# Tuning a nanobody against a PEP-CTERM domain protein

The starting design is a 116-residue nanobody directed at a PEP-CTERM protein-sorting domain-containing protein from Planctomycetia. All structures and binding effects here are computed predictions, not laboratory measurements.

Target: MKIATDFVCLAATLWAAAASAQLPPLPPMTNGDANLANNGMKHALVAYAGDALSVHLDAPPASPVTMTSGVGKSYDALFDVLEGKHFNSQHGWLPDGVLVPPAGAEVWIKRTGATTPAGAELHVYEGGMGNAMASWTMNEIYAADGAIWLWDRFMQHDLYVADLPGAYSVSFEVYLGDATTGDPLAGITPATTTFSFVVPAPEPAAAGLLLCGLLPVAAWRRGPDCLERRTTCRKS

Starting design: QVQLQESGGGLVQAGGSLRLSCAASGNILSNDAMGWYRQAPGKEREFVAGIYRGLTKYADSVKGRFTISRDNAKNTVYLQMNSLKPEDTAVYYCAALRDRTFQSYWGQGTQVTVSS

Backbone model:
Amino acid sequence: MKIATDFVCLAATLWAAAASAQLPPLPPMTNGDANLANNGMKHALVAYAGDALSVHLDAPPASPVTMTSGVGKSYDALFDVLEGKHFNSQHGWLPDGVLVPPAGAEVWIKRTGATTPAGAELHVYEGGMGNAMASWTMNEIYAADGAIWLWDRFMQHDLYVADLPGAYSVSFEVYLGDATTGDPLAGITPATTTFSFVVPAPEPAAAGLLLCGLLPVAAWRRGPDCLERRTTCRKS
Amino acid sequence: QVQLQESGGGLVQAGGSLRLSCAASGNILSNDAMGWYRQAPGKEREFVAGIYRGLTKYADSVKGRFTISRDNAKNTVYLQMNSLKPEDTAVYYCAALRDRTFQSYWGQGTQVTVSS
């Protein structure tokens, strides 16, 4: 009885796989709220003048940006850290006009803080220009407060990854440092900015569970398949 | 709708030069990012060169040999490829990234073949 059902599902699955390229899709880089008006790149524009850096954020899109859900999704192997998570890459770094460090210096970016919901994690992975993500290294960056990253002063969009619903932010200091060591140059005022994200709460599932409350024997219907398949229920 | 059309590919001897063009139609703005990617048979697509608001970036494998440029009046991006090597053989794709929508667009590609 179960074998016949599995056989039919397997045959249909094999037919569908043969009809298309088998690689999982690349993750979407747009806003997670399904509103096209919010899909734009959001740059932190960095300038250097008068022994000071400055930064301001583009608008639109407004802060915070909405993360995209990877729950129940599969992606290319380079992006498997996104599976079961929430993510966004709309925040990016961009020079505001011509940005030329003094000889022997470069622009560095330091994580100075992060705010997360209680018990939540936030991870950042090194991205790139935002096209066809095949050139992204996906190395983890900004893993702790004080972590620094060397910026080549081109357009840079990194991938921000969160695990739980709520509001997230990461605070940064942009500074001139020694091109090799990242040690700050004296007498150059750094700039600060904060990138903000939201992970929406899941939609309530109340409609799917109501019928179990009045039938004590039907309570066995409440969980067996879902409990046995908790990990597989996330596979879609 | 944005459409990208590459041209200028072909067969060339090692050490030779080619210039690729990417003509954009539709509402590509001068502030949008443009780039070149390539894919050799059996390999993943890789970044070659990008241009955004006058800033340029190159893959390490092509620095000093390839030059990206943009003519905003013609809505066209160029890739000047000098000192070509057999390992530069690939289909070259033009790509655009819309600043305001974070949406990407791709051309159909042009074949470059470098013979030894």
């Amino acid at each position: 009885m179960k074998i016949a059902t599995d056989f039919v599902c397997l045959a249909a699955t094999l037919w569908a796989a043969a009809a298309s390229a088998q690689l999982p899709p690349l993750p979407p880089m747009t806003n997670g709220d399904a509103n096209l008006a919010n899909n734009g790149m959001k740059h932190a524009l960095v300038a250097y003048a008068g022994d000071a850096l400055s930064v301001h954020l583009d608008a639109p899109p407004a802060s915070p940006v909405t993360m995209t859900s990877g729950v129940g999704k599969s992606y290319d192997a380079l992006f498997d850290v996104l599976e079961g998570k929430h993510f966004n890459s709309q925040h990016g770094w961009l020079p505001d006009g011509v940005l030329v460090p003094p000889a022997g210096a470069e622009v560095w970016i330091k994580r100075t803080g992060a705010t997360t919901p209680a018990g939540a994690e936030l991870h950042v992975y090194e991205g790139g220009m935002g096209n066809a993500m095949a050139s992204w290294t996906m190395n983890e960056i900004y893993a702790a407060d004080g972590a620094i990253w060397l910026w080549d002063r081109f357009m840079q969009h990194d991938l921000y990854v969160a695990d739980l619903p709520g509001a997230y932010s990461v605070s940064f200091e942009v500074y001139l440092g020694d091109a090799t060591t990242g040690d700050p140059l004296a007498g150059i005022t750094p700039a600060t900015t904060t990138f903000s994200f939201v992970v929406p709460a899941p939609e309530p599932a109340a409609a799917g569970l109501l019928l179990c409350g009045l039938l004590p024997v039907a309570a066995w219907r409440r969980g067996p398949d879902c409990l046995e398949r908790r990990t597989t229920c996330r596979k879609s | 709708q944005v459409q990208l059309q590459e041209s200028g590919g072909g067969l060339v001897q090692a050490g030779g030069s080619l210039r690729l063009s990417c003509a954009a139609s539709g509402n590509i703005l001068s502030n949008d990012a443009m780039g070149w990617y390539r894919q050799a048979p059996g390999k993943e697509r890789e970044f070659v060169a990008g241009i955004y608001r006058g800033l340029t970036k190159y893959a390490d494998s092509v620095k000093g040999r390839f030059t990206i440029s943009r003519d905003n009046a013609k809505n066209t991006v160029y890739l000047q490829m000098n000192s070509l090597k057999p390992e530069d053989t690939a289909v070259y794709y033009c790509a655009a990234l819309r600043d305001r929508t974070f949406q990407s667009y791709w051309g159909q590609g042009t074949q470059v073949t470098v013979s030894s």

Residues are numbered sequentially along each chain, not by an antibody scheme.

The binder's CDR2 gathers around target Phe154, which Tyr52, Leu55 and Lys57 all touch, and Lys57 forms a salt bridge with target Asp152. In CDR3, Leu97 and Phe102 rest against target Met41, while Asp99 and Arg100 make backbone hydrogen bonds to target Met41 and Gly40.

Substitutions are always in the binder. Each design is compared with the parent sequence, the best one so far.

## 1. R53G+D99E

Arg53 in CDR2 grazes target Leu94, and Asp99 pairs with the Met41 backbone. Is this design predicted to improve on the starting sequence?

Result: Yes, and it becomes the parent sequence. Glu99 keeps the backbone bond and adds packing on Met41, despite a like charge nearby at target Asp58. Gly53 makes no lasting contact, and Tyr52 loses target His43. Glutamate's longer reach may help, though neither substitution is tested alone.

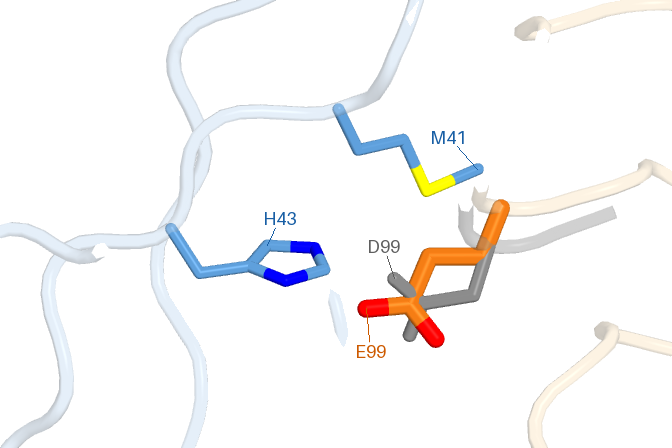
D99E beside target Met41 and His43, with the old side chain gray, the new one orange and target residues blue. Dashes in these pictures mark polar contacts in a single prediction; the discussion ignores those that don't recur across predictions.

## 2. G54E

Gly54 in CDR2 has no persistent target contact. Is predicted binding stronger or weaker with glutamate?

Result: Neither; it is about equal, so the parent stays. Glu54 also stays clear of the target, which probably explains the tolerance.

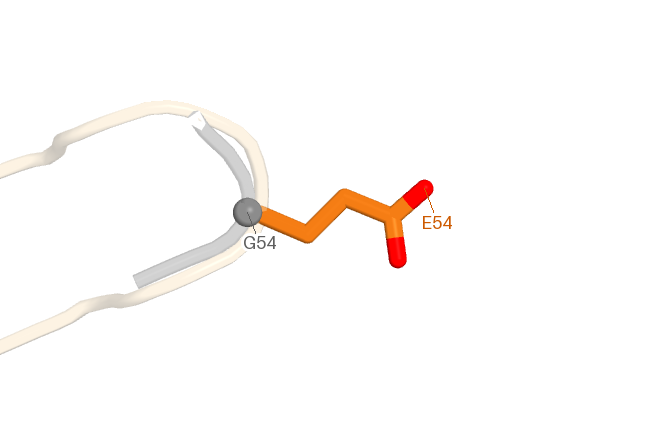
G54E, with no target residue close enough to draw.

## 3. A33T+Y52G+F102Y+Y105M

Ala33 in CDR1 brushes target Met129 and Met155. Tyr52 lies against Leu94, Phe154 and Met155, and Phe102 fills a patch including Met29, Met41 and Gln90. Tyr105 in CDR3 has no regular contact. Would these substitutions leave predicted binding unaffected?

Result: No, it drops sharply, and no reliable complex is modelled. Stripping Tyr52's ring from its hydrophobic partners is one plausible cause among several.

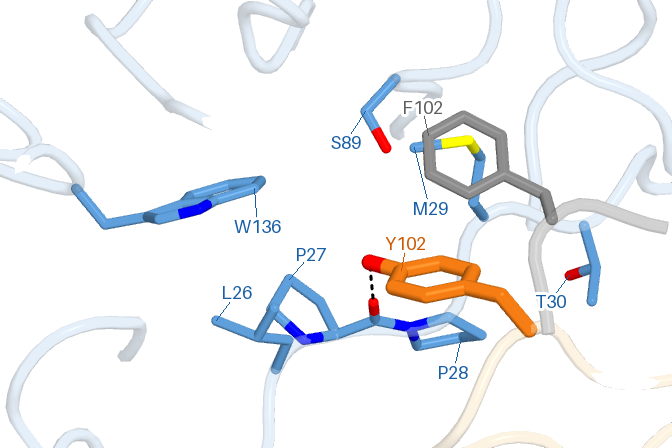
F102Y with target residues including Met29, Thr30 and Ser89.

## 4. A33P+R100S+F102N+S104A

Ala33 and Phe102 sit as before. Arg100 bonds to the Gly40 backbone, and Ser104 in CDR3 skims target Asn131. Should this set go into affinity maturation?

Result: Yes; it is predicted to boost binding and becomes the parent sequence. The binder shifts. Pro33 packs against Met129 and Met155, while Asn102 hydrogen-bonds to the Met29 backbone and touches Gly40 and Met41. Ala104 and Leu97 meet Asn131, and Glu99 reaches His43, though Ser100 only brushes Asn39 and Gly40. Proline's nonpolar ring and asparagine's amide seem well matched to their partners, but the credit belongs to the set.

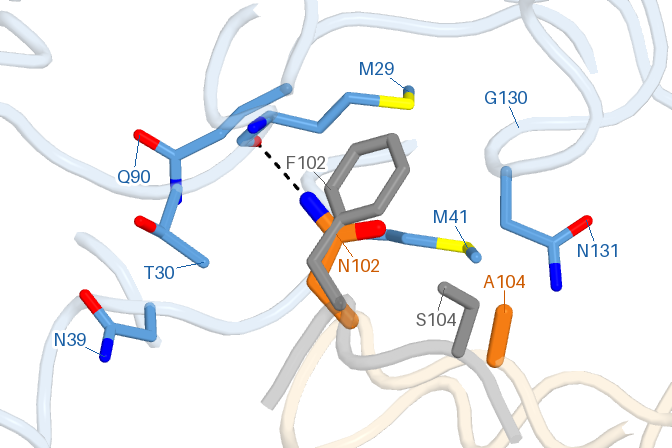
F102N and S104A with target residues including Met29, Met41 and Asn131.

## 5. K57Y+E99K

Lys57 pairs with target Asp152 and touches Phe154, while Glu99 contacts Met41, His43 and Met155. Is this design worth synthesizing for tighter binding?

Result: No, predicted binding is far worse, with no dependable placement on the target. Tyrosine cannot form the salt bridge, and position 99 reverses its charge. Either could be responsible.

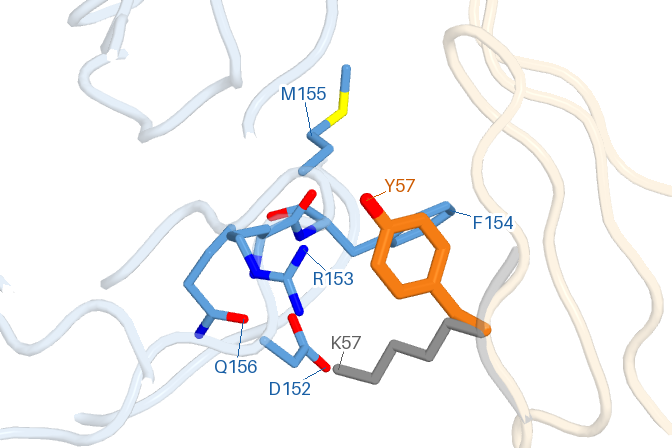
K57Y, overlaid on the parent's pose, near target Asp152, Arg153 and Phe154.

## 6. L29R+N102F

The binder's Leu29 in CDR1 has no stable contact, and Asn102 bonds to the backbone of target Met29. If the budget covers only predicted improvements, does this design qualify?

Result: It doesn't; modelled binding falls steeply. Phe102 packs against Met41, Ser89, Gln90 and His157 but cannot make the amide's hydrogen bond, and Lys57 loses its packing on Asp152. Phenylalanine served in earlier parents, so its cost may depend on context. Arg29 stays off the target but could disturb its own loop.

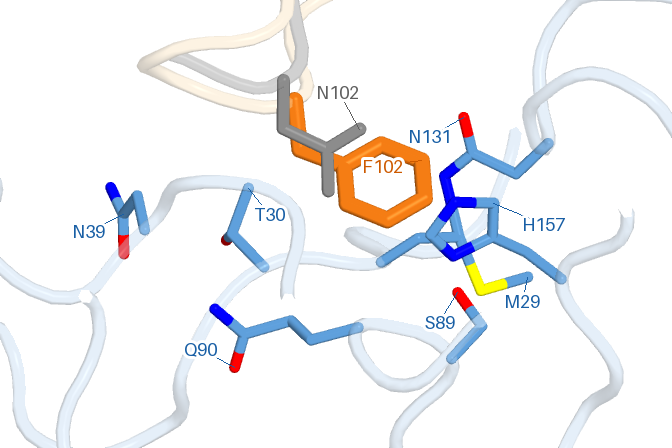
N102F with target residues including Met29, Ser89, Gln90 and His157.

## 7. Y105L

Tyr105 makes only glancing contact with target Asn131. Is leucine predicted to improve on the parent sequence?

Result: No, it is a large step backward. Leu105 makes no lasting contact and the binder shifts: Trp106 gains target Leu23, while Leu97 loses Asn131. Tyrosine's slight contact hardly explains this, so its ring may help support CDR3.

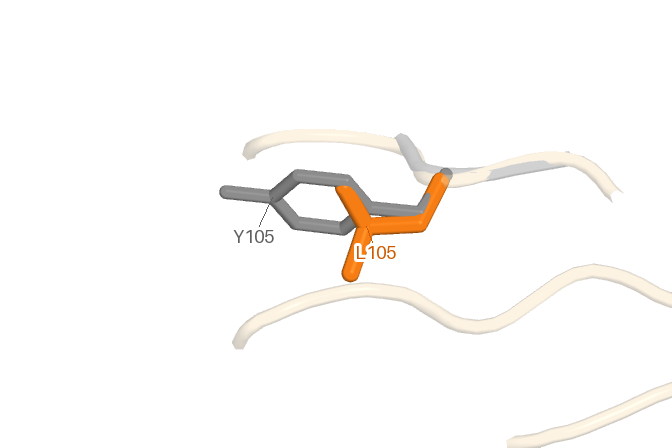
Y105L, with the old binder overlaid on the new pose and no target residue close enough to draw.

## 8. L97H

Leu97 nestles against target Met41, Met129 and Asn131. Is predicted binding stronger or weaker with histidine?

Result: Weaker. His97 touches Met41, Gly130 and Asn131 and bonds to the Asn131 backbone, but loses Met129. The binder's Tyr37 and Asn102 also gain hydrogen bonds. These apparently fail to compensate for putting a polar ring beside methionines.

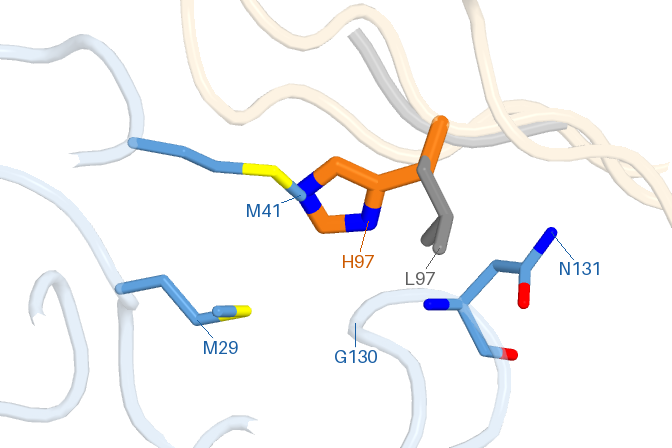
L97H, with the old binder overlaid on the new pose, near target Met41, Gly130 and Asn131.

## 9. M34H+G35V+I51Q+Y52E

In CDR1, Met34 grazes target Met129 and Gly35 has no regular contact. In CDR2, Ile51 brushes Phe154, while Tyr52 rests on Leu94 and Phe154. Would predicted binding be unaffected?

Result: No, it drops greatly, and no convincing pose emerges. Glu52 would bring charge to a hydrophobic patch, and the other substitutions may upset the nanobody's own packing.

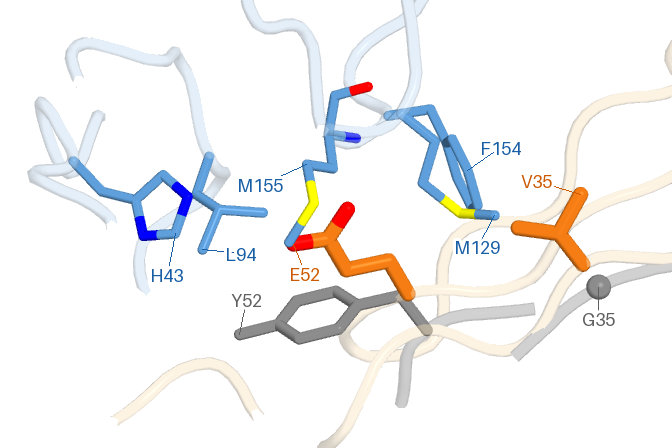
Y52E and G35V, overlaid on the parent's pose, with target residues including Leu94, Met129 and Phe154.

## 10. I51F+Y52F+L55Q+N102Y

Ile51, Tyr52 and Leu55 surround target Phe154, with Leu55 also touching Pro95. Asn102 bonds to the Met29 backbone. Should this set go into affinity maturation?

Result: No; it is predicted to undermine binding severely. The binder moves, carrying Phe52 over to Met129 and Met133, and Gln55 loses Pro95. Tyr102 packs broadly and bonds to Ser89, but Lys57, Leu97 and Glu99 all lose packing. The new contacts seem a poor trade for the parent's arrangement.

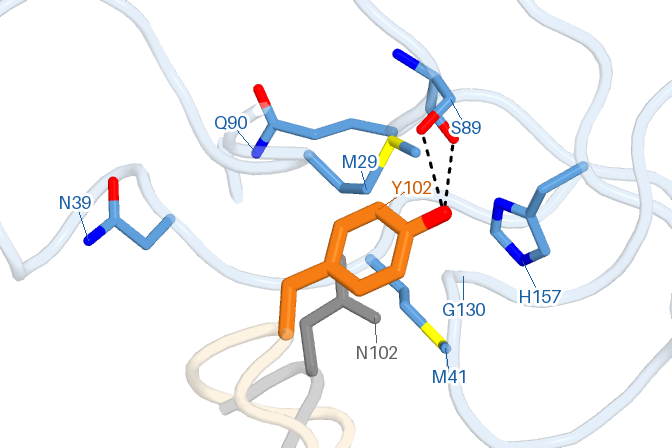
N102Y with target residues including Met29, Met41, Ser89 and Gln90.

## 11. P33Y+K57G+L97Y+T101P

Pro33 and Leu97 lie against target methionines, Lys57 pairs with Asp152, and Thr101 in CDR3 skims Thr30, Asn39 and Gly40. Is this design worth synthesizing?

Result: No, it is expected to bind far worse, and its position is uncertain. Crowding by the tyrosines, loss of the salt bridge or a proline-distorted loop could each contribute.

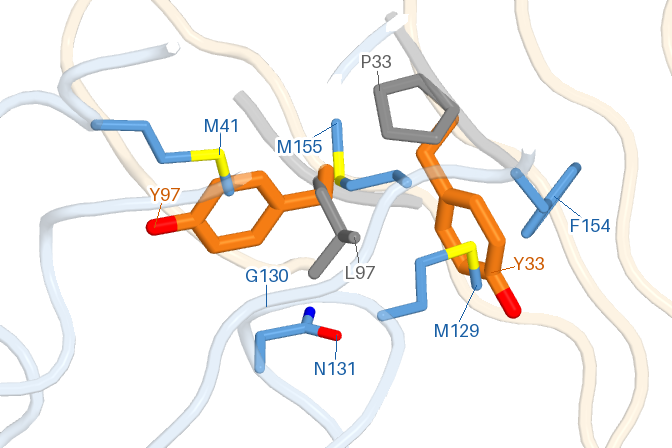
L97Y and P33Y, overlaid on the parent's pose, with target residues including Met41, Met129 and Met155.

## 12. R98L

Arg98 in CDR3 has no persistent target contact. Does leucine qualify for a budget reserved for improvements?

Result: It qualifies; predicted binding goes up, and this becomes the parent sequence. Leu98 only grazes Met41, and Leu97 loses its packing on Met41 and Asn131, so the contacts do not explain the gain. Removing a charge may favor a useful loop shape.

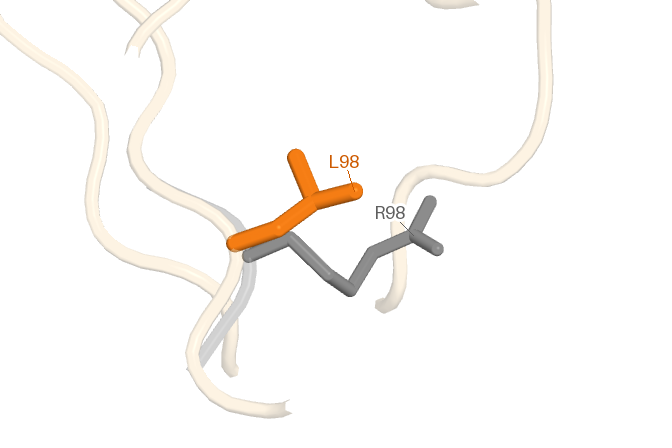
R98L, with no target residue close enough to draw.

## 13. G50E+L98I+S100Q+N102D

Gly50, at the start of CDR2, brushes target Met129 and Phe154, and Leu98 grazes Met41. In this parent, Ser100 pairs with the Gly40 backbone, and Asn102 bonds to Met29 and Asn131. Is an improvement predicted?

Result: No, this is a major setback, with no trustworthy complex. Glu50 would put bulk and charge near hydrophobic residues, and Asp102 lacks asparagine's side-chain hydrogen-bond donor. The individual effects cannot be separated.

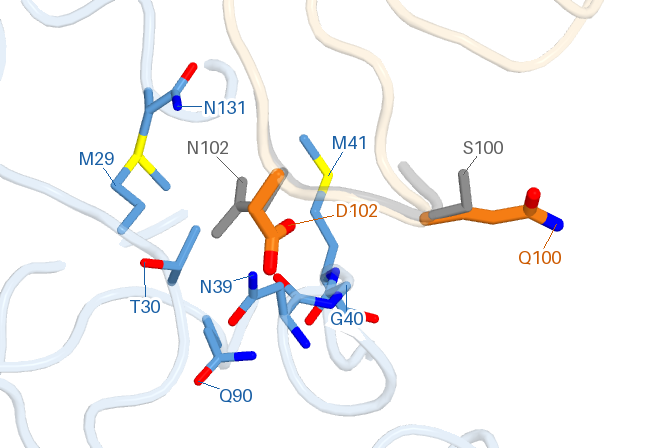
N102D and S100Q, overlaid on the parent's pose, with target residues including Met29, Gly40 and Asn131.

## 14. L55W+L97I

Leu55 touches target Pro95 and Phe154, while Leu97 now rests on Met129, Gly130 and Ala132. Is predicted binding stronger or weaker?

Result: Neither; it is about equal, so the parent stays. Trp55 keeps leucine's partners and adds Val98. Ile97 contacts Met41, Asn131 and Ala132, while Asn102 loses Gly40. Both sites seem to accept these hydrophobic swaps, though opposing effects could cancel.

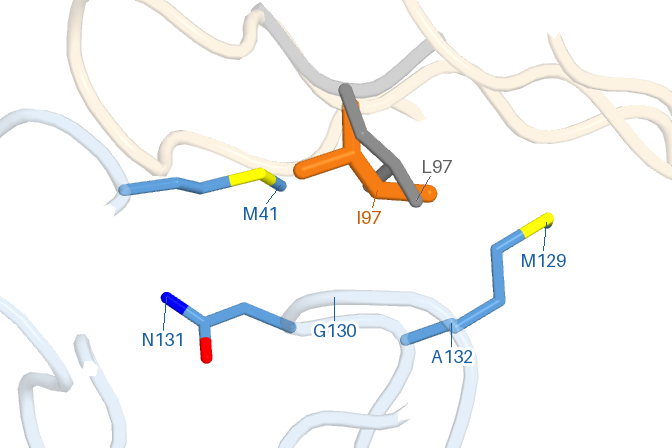
L97I with target residues including Met41, Asn131 and Ala132.

## 15. N31S

Asn31 in CDR1 makes no regular target contact. Would serine leave predicted binding unaffected?

Result: Yes, essentially, and the parent is retained. Ser31 also stays off the target, and Glu99's added contact with Met155 brings no evident benefit.

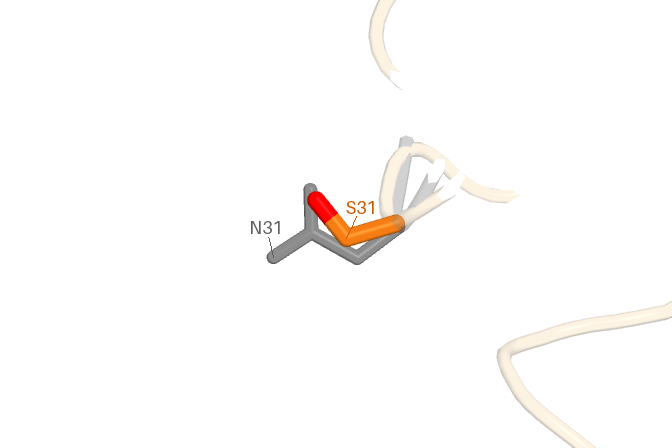
N31S, with no target residue close enough to draw.

## The best design and what this target favors

Design 12 is the best overall, carrying A33P+R53G+R98L+D99E+R100S+F102N+S104A. It is predicted to bind far better than the starting design, with a confidently modelled interface.

Final design: QVQLQESGGGLVQAGGSLRLSCAASGNILSNDPMGWYRQAPGKEREFVAGIYGGLTKYADSVKGRFTISRDNAKNTVYLQMNSLKPEDTAVYYCAALLESTNQAYWGQGTQVTVSS

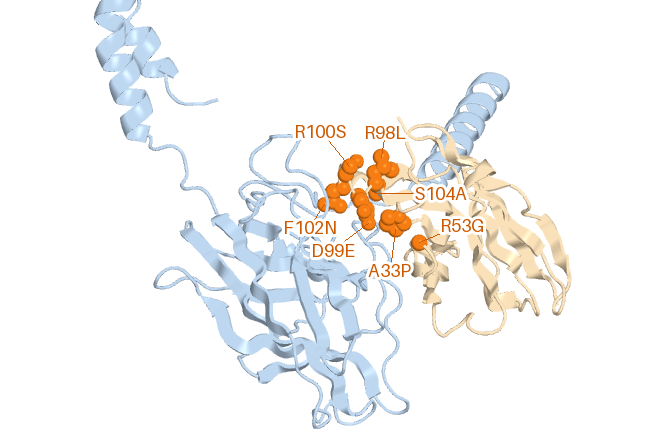
The final complex, with the target pale blue, the binder pale orange and side chains that differ from the start as orange spheres.

The predictions favor hydrophobic cover for the target's nonpolar surface: Tyr52 and Leu55 around Phe154, compact Pro33 against Met129 and Met155, and an aliphatic residue at 97 near Ala132. Framework residues Tyr37, Arg45, Phe47 and Trp106 extend the interface across target Leu23, Ala132, Ala134 and Ser135.

The favored polar anchors are positive Lys57 opposite Asp152, the backbones of Glu99 and Ser100 along target Met41 and Gly40, and Asn102's amide at the Met29 backbone. Leu98 and Tyr105 are preferred despite little direct contact, while positions 31 and 54 tolerate the substitutions tried.

The predictions argue directly against histidine at 97 and leucine at 105. Evidence from combined substitutions also cautions against replacing Tyr52, Lys57 or Asn102, or putting charge beside the hydrophobic patch. Extra contacts alone do not signal tighter predicted binding.